# Substitutions in a minibinder against a Kuenenia transposase domain

The surface that the binder covers is largely helical, with aromatic and aliphatic side chains bordered by charged residues and short loops. It belongs to a transposase InsH N-terminal domain-containing protein from Kuenenia, and the 89-residue binder meets it mainly through its third and fourth helices. All structures and effects on binding described here come from computation, not experiment.

Target sequence: MFGYIIGNRDQNTLFPPVIQDYVGKEDPVRAYDAFIESLDLQEMGFEINAYKAGAHEYHPRALLKLIVYGYAYGERSSRRLERACYHNLSFMWLVSGIKPDYRTISRFRRENKEAIKSRC

Starting binder: MVLRTFLYYGSLAAFDRNREEILEDLEALANGDFDVVPDFDERERRRVRYYLTKFARFYKYFRERGVSEDKIFSYLRRLRRALRELRRQ

Predicted structure:
Amino acid sequence: MFGYIIGNRDQNTLFPPVIQDYVGKEDPVRAYDAFIESLDLQEMGFEINAYKAGAHEYHPRALLKLIVYGYAYGERSSRRLERACYHNLSFMWLVSGIKPDYRTISRFRRENKEAIKSRC
Amino acid sequence: MVLRTFLYYGSLAAFDRNREEILEDLEALANGDFDVVPDFDERERRRVRYYLTKFARFYKYFRERGVSEDKIFSYLRRLRRALRELRRQ
Repeated sequence: MFGYIIGNRDQNTLFPPVIQDYVGKEDPVRAYDAFIESLDLQEMGFEINAYKAGAHEYHPRALLKLIVYGYAYGERSSRRLERACYHNLSFMWLVSGIKPDYRTISRFRRENKEAIKSRC
Repeated sequence: MVLRTFLYYGSLAAFDRNREEILEDLEALANGDFDVVPDFDERERRRVRYYLTKFARFYKYFRERGVSEDKIFSYLRRLRRALRELRRQ
């Protein structure tokens, strides 16, 4: 009779696993990363310097990755996208651990609606 | 350009019906074979290559990792659907 598979969350390592250790090499999220990295956002009409002034800007490419991948996998609302950045390892990997709040995500969608609509 | 139409503008049914051609053209593009792009003037040829490069990178990622063509096609289908939904928002 087969036994159950039992995990061990108390397993010690010398260093914590990095996020990419949880995201398999064949995971579709890696292909979405590569897809968005291939885009010329300035040619598409995105406002490259617009989201926050100074050293704390979220790059439009990261926000676009979040939105495209979210639509592909069922997280369409800005509040759900915000939560995904906290709780979903694929989303966390995709956006390199940034955690934009839902208002930032919504503003990005609103301010770049034509670029998204015409070029995606 | 037929491939651009199937990836961006045609119906999902047309996309599905042309599975073999789509995958063959993406394989060729991923290998650097741009002869699959129709002979247009220089400006239009550049625009067509730009559109196709988006999907060729997505395809190439999985092909290099040995993912089956059926699974790659299902992922392409999902990406295409997501992009079209985003255009309608």

Each trial alters the template, meaning the best design so far, and is compared with it. Substitutions are always in the binder.

## Trial 1: R65V

R65, in helix 3, only grazes the target's loop residues K25 and E26. With valine in its place, predicted binding is stronger, and R65V enters the template. V65 packs against target E26, while binder L86 trades target I67 for I116. A compact side chain may settle against this loop more readily than a flexible arginine.

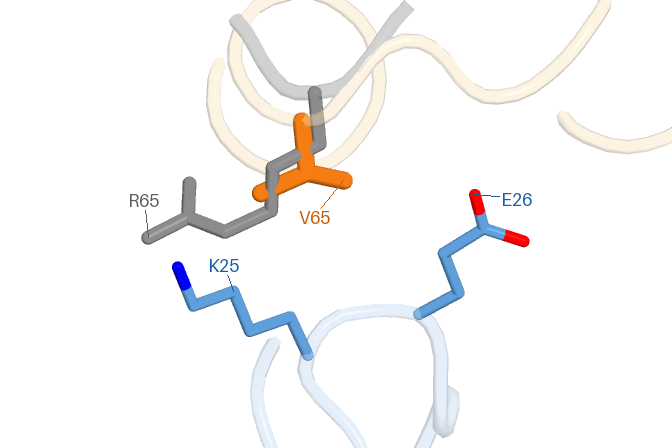
R65V beside target K25 and E26, with the old side chain gray, the new one orange and target residues blue. In every panel, a dashed line is a polar contact in that particular model; the text follows the consensus of the predictions, so the two can differ.

## Trial 2: Y61W and E85L

Y61, in helix 3, hydrogen-bonds to the backbone of target K25 and rests on R30 and A31. E85, in helix 4, lies against target Y71 and forms a salt bridge with R76. Replacing both gives a far poorer predicted binder, with no reliable pose. Tryptophan lacks the tyrosine hydroxyl and leucine lacks the charge, so either could be responsible.

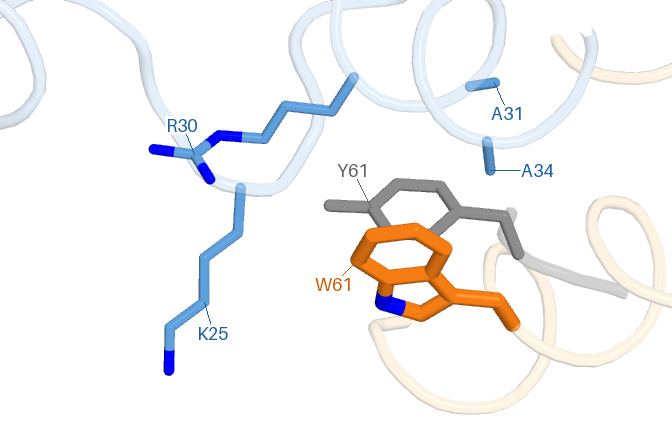
Y61W overlaid on the template's pose, with target K25, R30, A31 and A34.

## Trial 3: K54A

K54, in helix 3, lies against target F35 and L39 and hydrogen-bonds to the backbone of R119 and C120. The modelled interface improves with alanine, which is kept. A54 retains both nonpolar contacts, and binder Y50, F55 and L83 gain contacts with target D40, F35 and V68, respectively, although L86 leaves I116. The smaller residue probably lets the helices seat more closely, outweighing the lost hydrogen bonds.

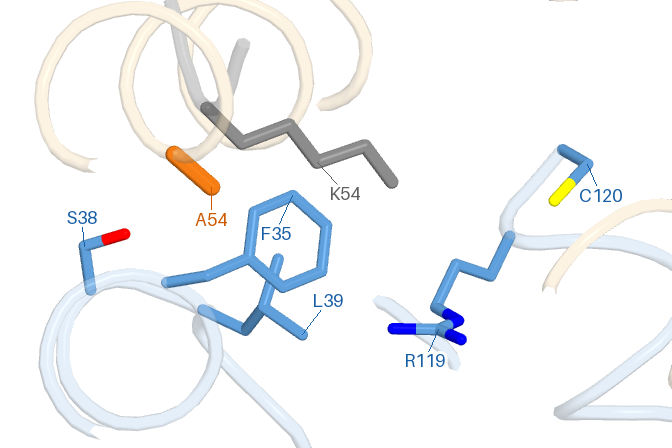
K54A with target F35, S38, L39, R119 and C120.

## Trial 4: F58H and A82M

F58, in helix 3, sits against target A31, Y32 and F35, while A82, in helix 4, touches target Y71 and A72. Together the substitutions are predicted to diminish binding sharply, and no dependable pose emerges. Histidine may be too polar or methionine too large; this trial cannot separate the two.

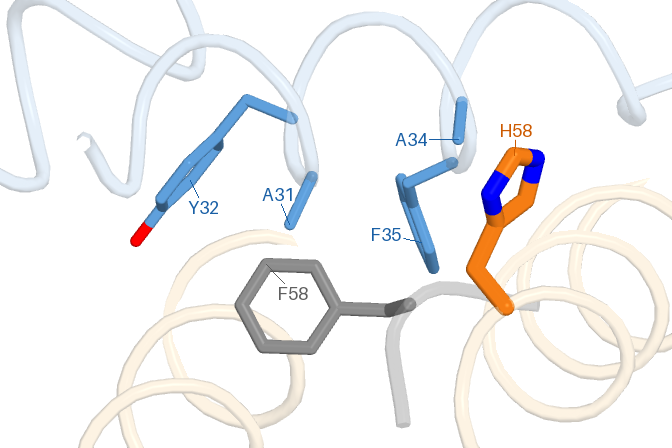
F58H overlaid on the template's pose, with target A31, Y32, A34 and F35.

## Trial 5: F58H

Here histidine alone replaces the phenyl ring that contacts target A31, Y32 and F35. Predicted binding is much weaker, again without a trustworthy pose. F58H is therefore enough to cause the loss, leaving the effect of A82M unknown. A smaller, polar ring presumably suits this hydrophobic patch poorly.

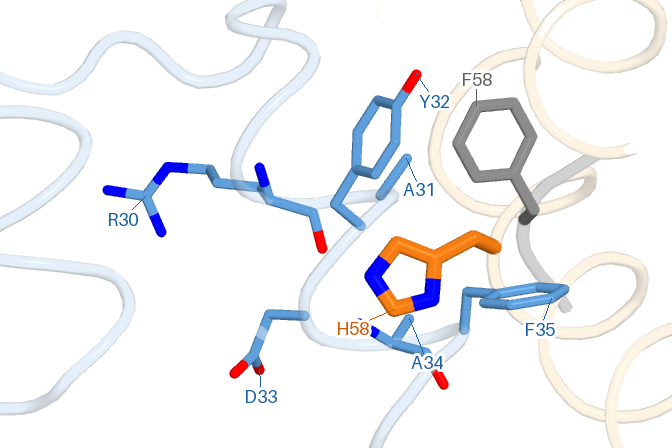
F58H overlaid on the template's pose, with target residues R30 through F35.

## Trial 6: F58Y

Tyrosine adds a hydroxyl to the same ring, which faces target A31, Y32 and F35. The modelled interface deteriorates severely, and the binder cannot be placed with confidence. Taken with histidine, this suggests a snug, nonpolar site that accommodates polar ring atoms or groups badly.

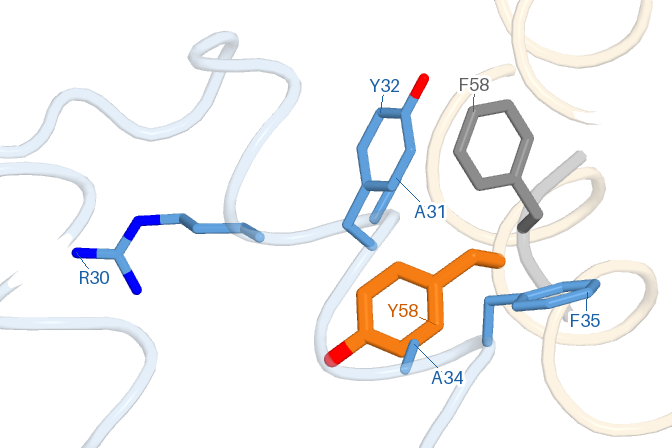
F58Y overlaid on the template's pose, with target R30, A31, Y32, A34 and F35.

## Trial 7: R57A

R57, in helix 3, leans on target S38. Shortening it to alanine makes the modelled interaction far weaker and leaves the pose uncertain. That single contact hardly explains so large an effect, though arginine's length or charge may matter.

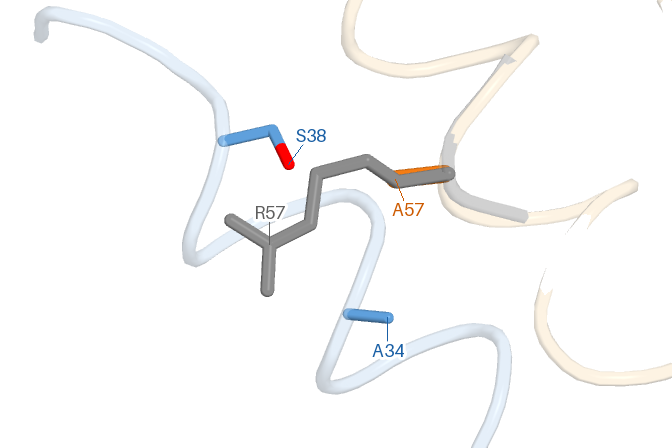
R57A with target A34 and S38.

## Trial 8: V67A

V67, in the loop between helices 3 and 4, touches target E26. The alanine variant is a much poorer predicted binder. A67 makes no persistent contact with the target, so valine's two extra carbons seem necessary to reach E26, and may also support the binder's loop.

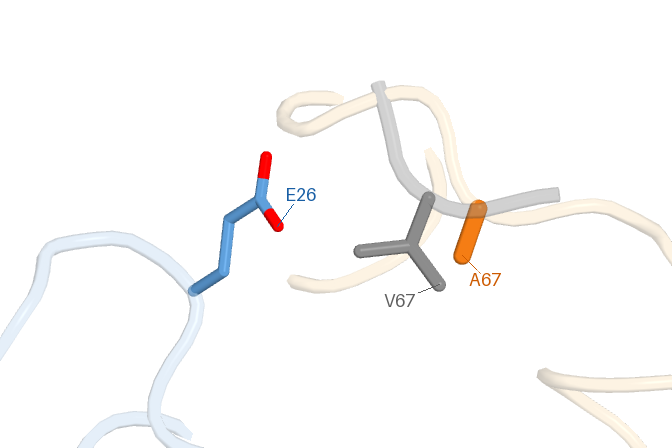
V67A with target E26.

## Trial 9: Y8S and E20R

Y8, in helix 1, contacts target C120 and hydrogen-bonds to its backbone, whereas E20, in helix 2, has no lasting target contact. Predicted binding is essentially unchanged, and the template stands. Neither new residue engages the target consistently, which suggests that the Y8 contact is dispensable.

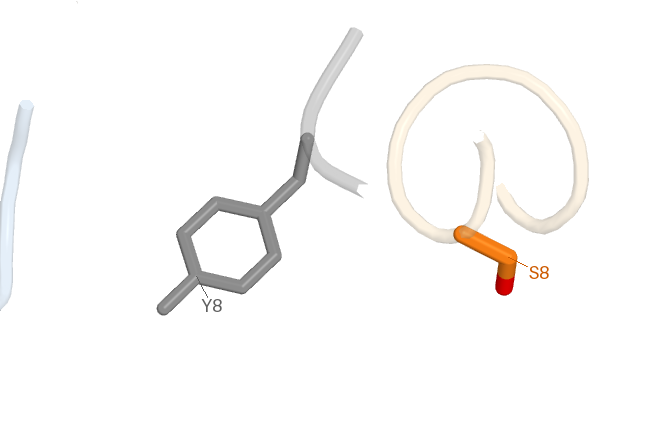
Y8S with the earlier binder overlaid on the new pose and no target residue near enough to draw.

## Trial 10: Y51V and Y75E

Y51, in helix 3, just brushes target R119 and C120, and Y75, in helix 4, rests on target P28. The pair is predicted to boost binding, and both are carried forward. V51 only skims R119, while E75 keeps the P28 contact and adds hydrogen bonds to target Y32 and Y73. A carboxylate is a good acceptor for tyrosine hydroxyls, making this a plausible source of the gain, but neither substitution is tested alone.

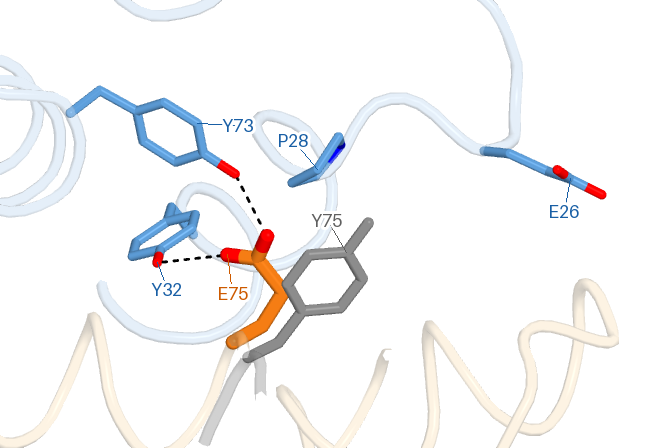
Y75E with target E26, P28, Y32 and Y73.

## Trial 11: R57S and E64S

Two helix 3 residues become serine: R57, which touches target S38, and E64, which has no stable target contact. The modelled interface deteriorates greatly, yielding no credible pose. The resemblance to R57A points toward the loss of arginine, although E64S may contribute.

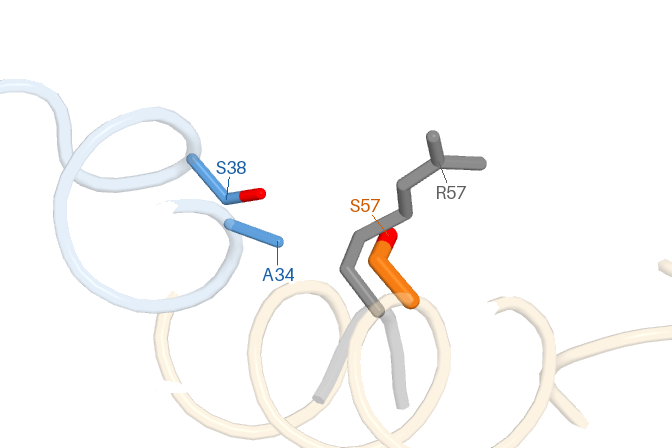
R57S overlaid on the template's pose, with target A34 and S38.

## Trial 12: Q89E

Q89, the binder's last residue, hydrogen-bonds to target R109. With glutamate the modelled interaction stays about the same, so glutamine remains. E89 forms a salt bridge with target R109, packs and hydrogen-bonds with Y71, and bonds to K113 through its backbone. These contacts may count for little at a mobile, exposed chain end.

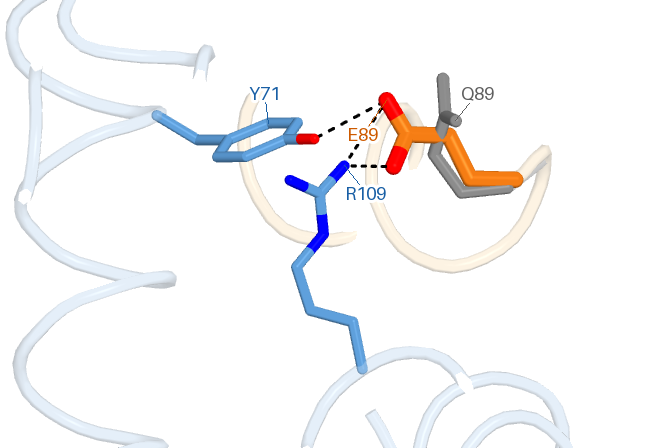
Q89E with target Y71 and R109.

## Trial 13: V65I and E75Y

V65 lies against target E26, while E75 contacts target P28 and hydrogen-bonds to Y32 and Y73. Enlarging the first and restoring tyrosine at the second makes predicted binding far weaker. I65 still touches E26, but binder V67 no longer does, and Y75 only grazes Y32. The lost hydrogen bonds are a likely cause, though isoleucine may also displace the neighboring loop.

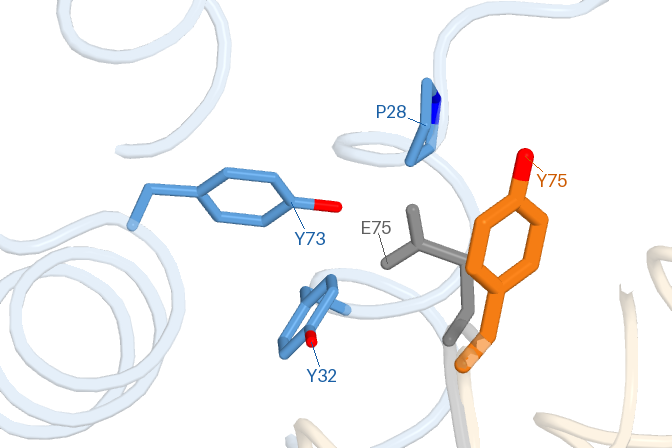
E75Y with target P28, Y32 and Y73.

## Trial 14: A54I

A54 fits against target F35 and L39. Isoleucine here is predicted to diminish binding greatly. I54 keeps both contacts, but binder F55 and L83 lose target F35, and V65 loses E26. New contacts from L83 to target C120 and from Q89 to Y71 do not compensate. Like lysine, isoleucine probably holds the surrounding residues away from the target, despite being hydrophobic.

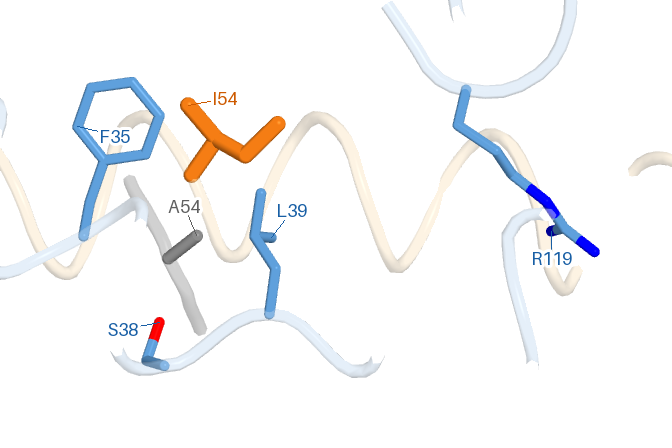
A54I with target F35, S38, L39 and R119.

## Trial 15: R57S and Q89E

R57 rests on target S38, and Q89 hydrogen-bonds to target R109. With both replaced, the modelled interaction gets much weaker. S57 hydrogen-bonds to S38, E89 packs and hydrogen-bonds with target Y71 but loses R109, and binder V65 leaves target E26. Since Q89E alone changes little, R57S is the likely cause, its hydrogen bond apparently no substitute for the long, charged side chain.

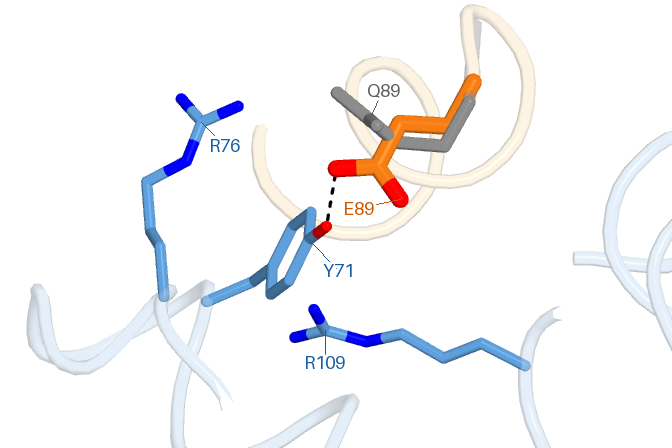
Q89E with target Y71, R76 and R109.

## Trial 16: Q89N

Asparagine shortens the terminal side chain that hydrogen-bonds to target R109. Predicted binding is about level, and the template is retained. N89 gives up R109 and bonds to target K113 through its backbone, while binder R47 loses contact with the like-charged target R119. The terminus again appears tolerant.

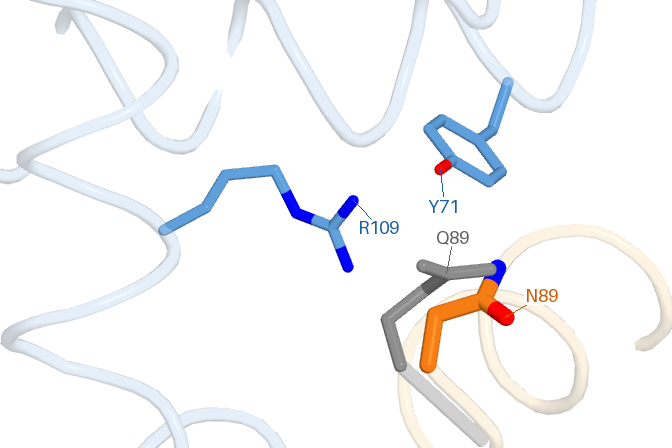
Q89N with target Y71 and R109.

## The best design and what the target favors

The best design, from trial 10, carries Y51V, K54A, R65V and Y75E. It is a far better predicted binder than the starting design, and its interface is modelled with confidence.

Final binder: MVLRTFLYYGSLAAFDRNREEILEDLEALANGDFDVVPDFDERERRRVRYVLTAFARFYKYFREVGVSEDKIFSELRRLRRALRELRRQ

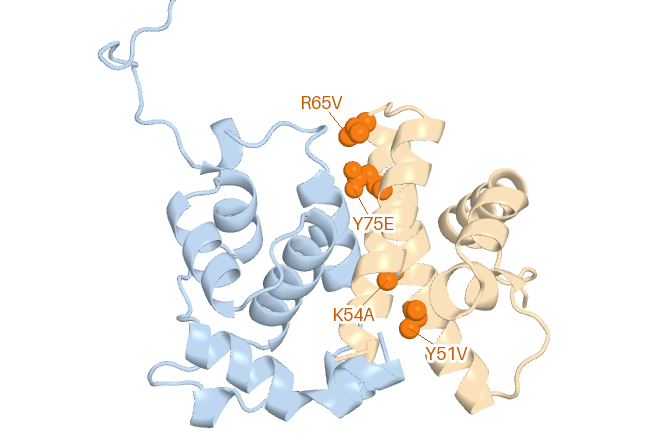
The final complex, with the target pale blue, the binder pale orange and side chains that differ from the start as orange spheres.

The predictions favor a close nonpolar fit around target F35, with phenylalanine at binder position 58 and a small residue at 54. Binder L79, L83 and L86 extend this core across target Y32, F35, I67, V68 and Y71, though they are never varied. Valines at binder positions 65 and 67 suit the target's E26 loop.

Among polar contacts, the predictions favor arginine at binder position 57, beside target S38. Evidence from paired substitutions also supports glutamate at 75, facing target Y32 and Y73, and keeping Y61 and E85. Binder positions 8, 20 and 89 appear permissive. The changes to avoid are bulk at 54, polar rings at 58, and shorter side chains at 57 or 67.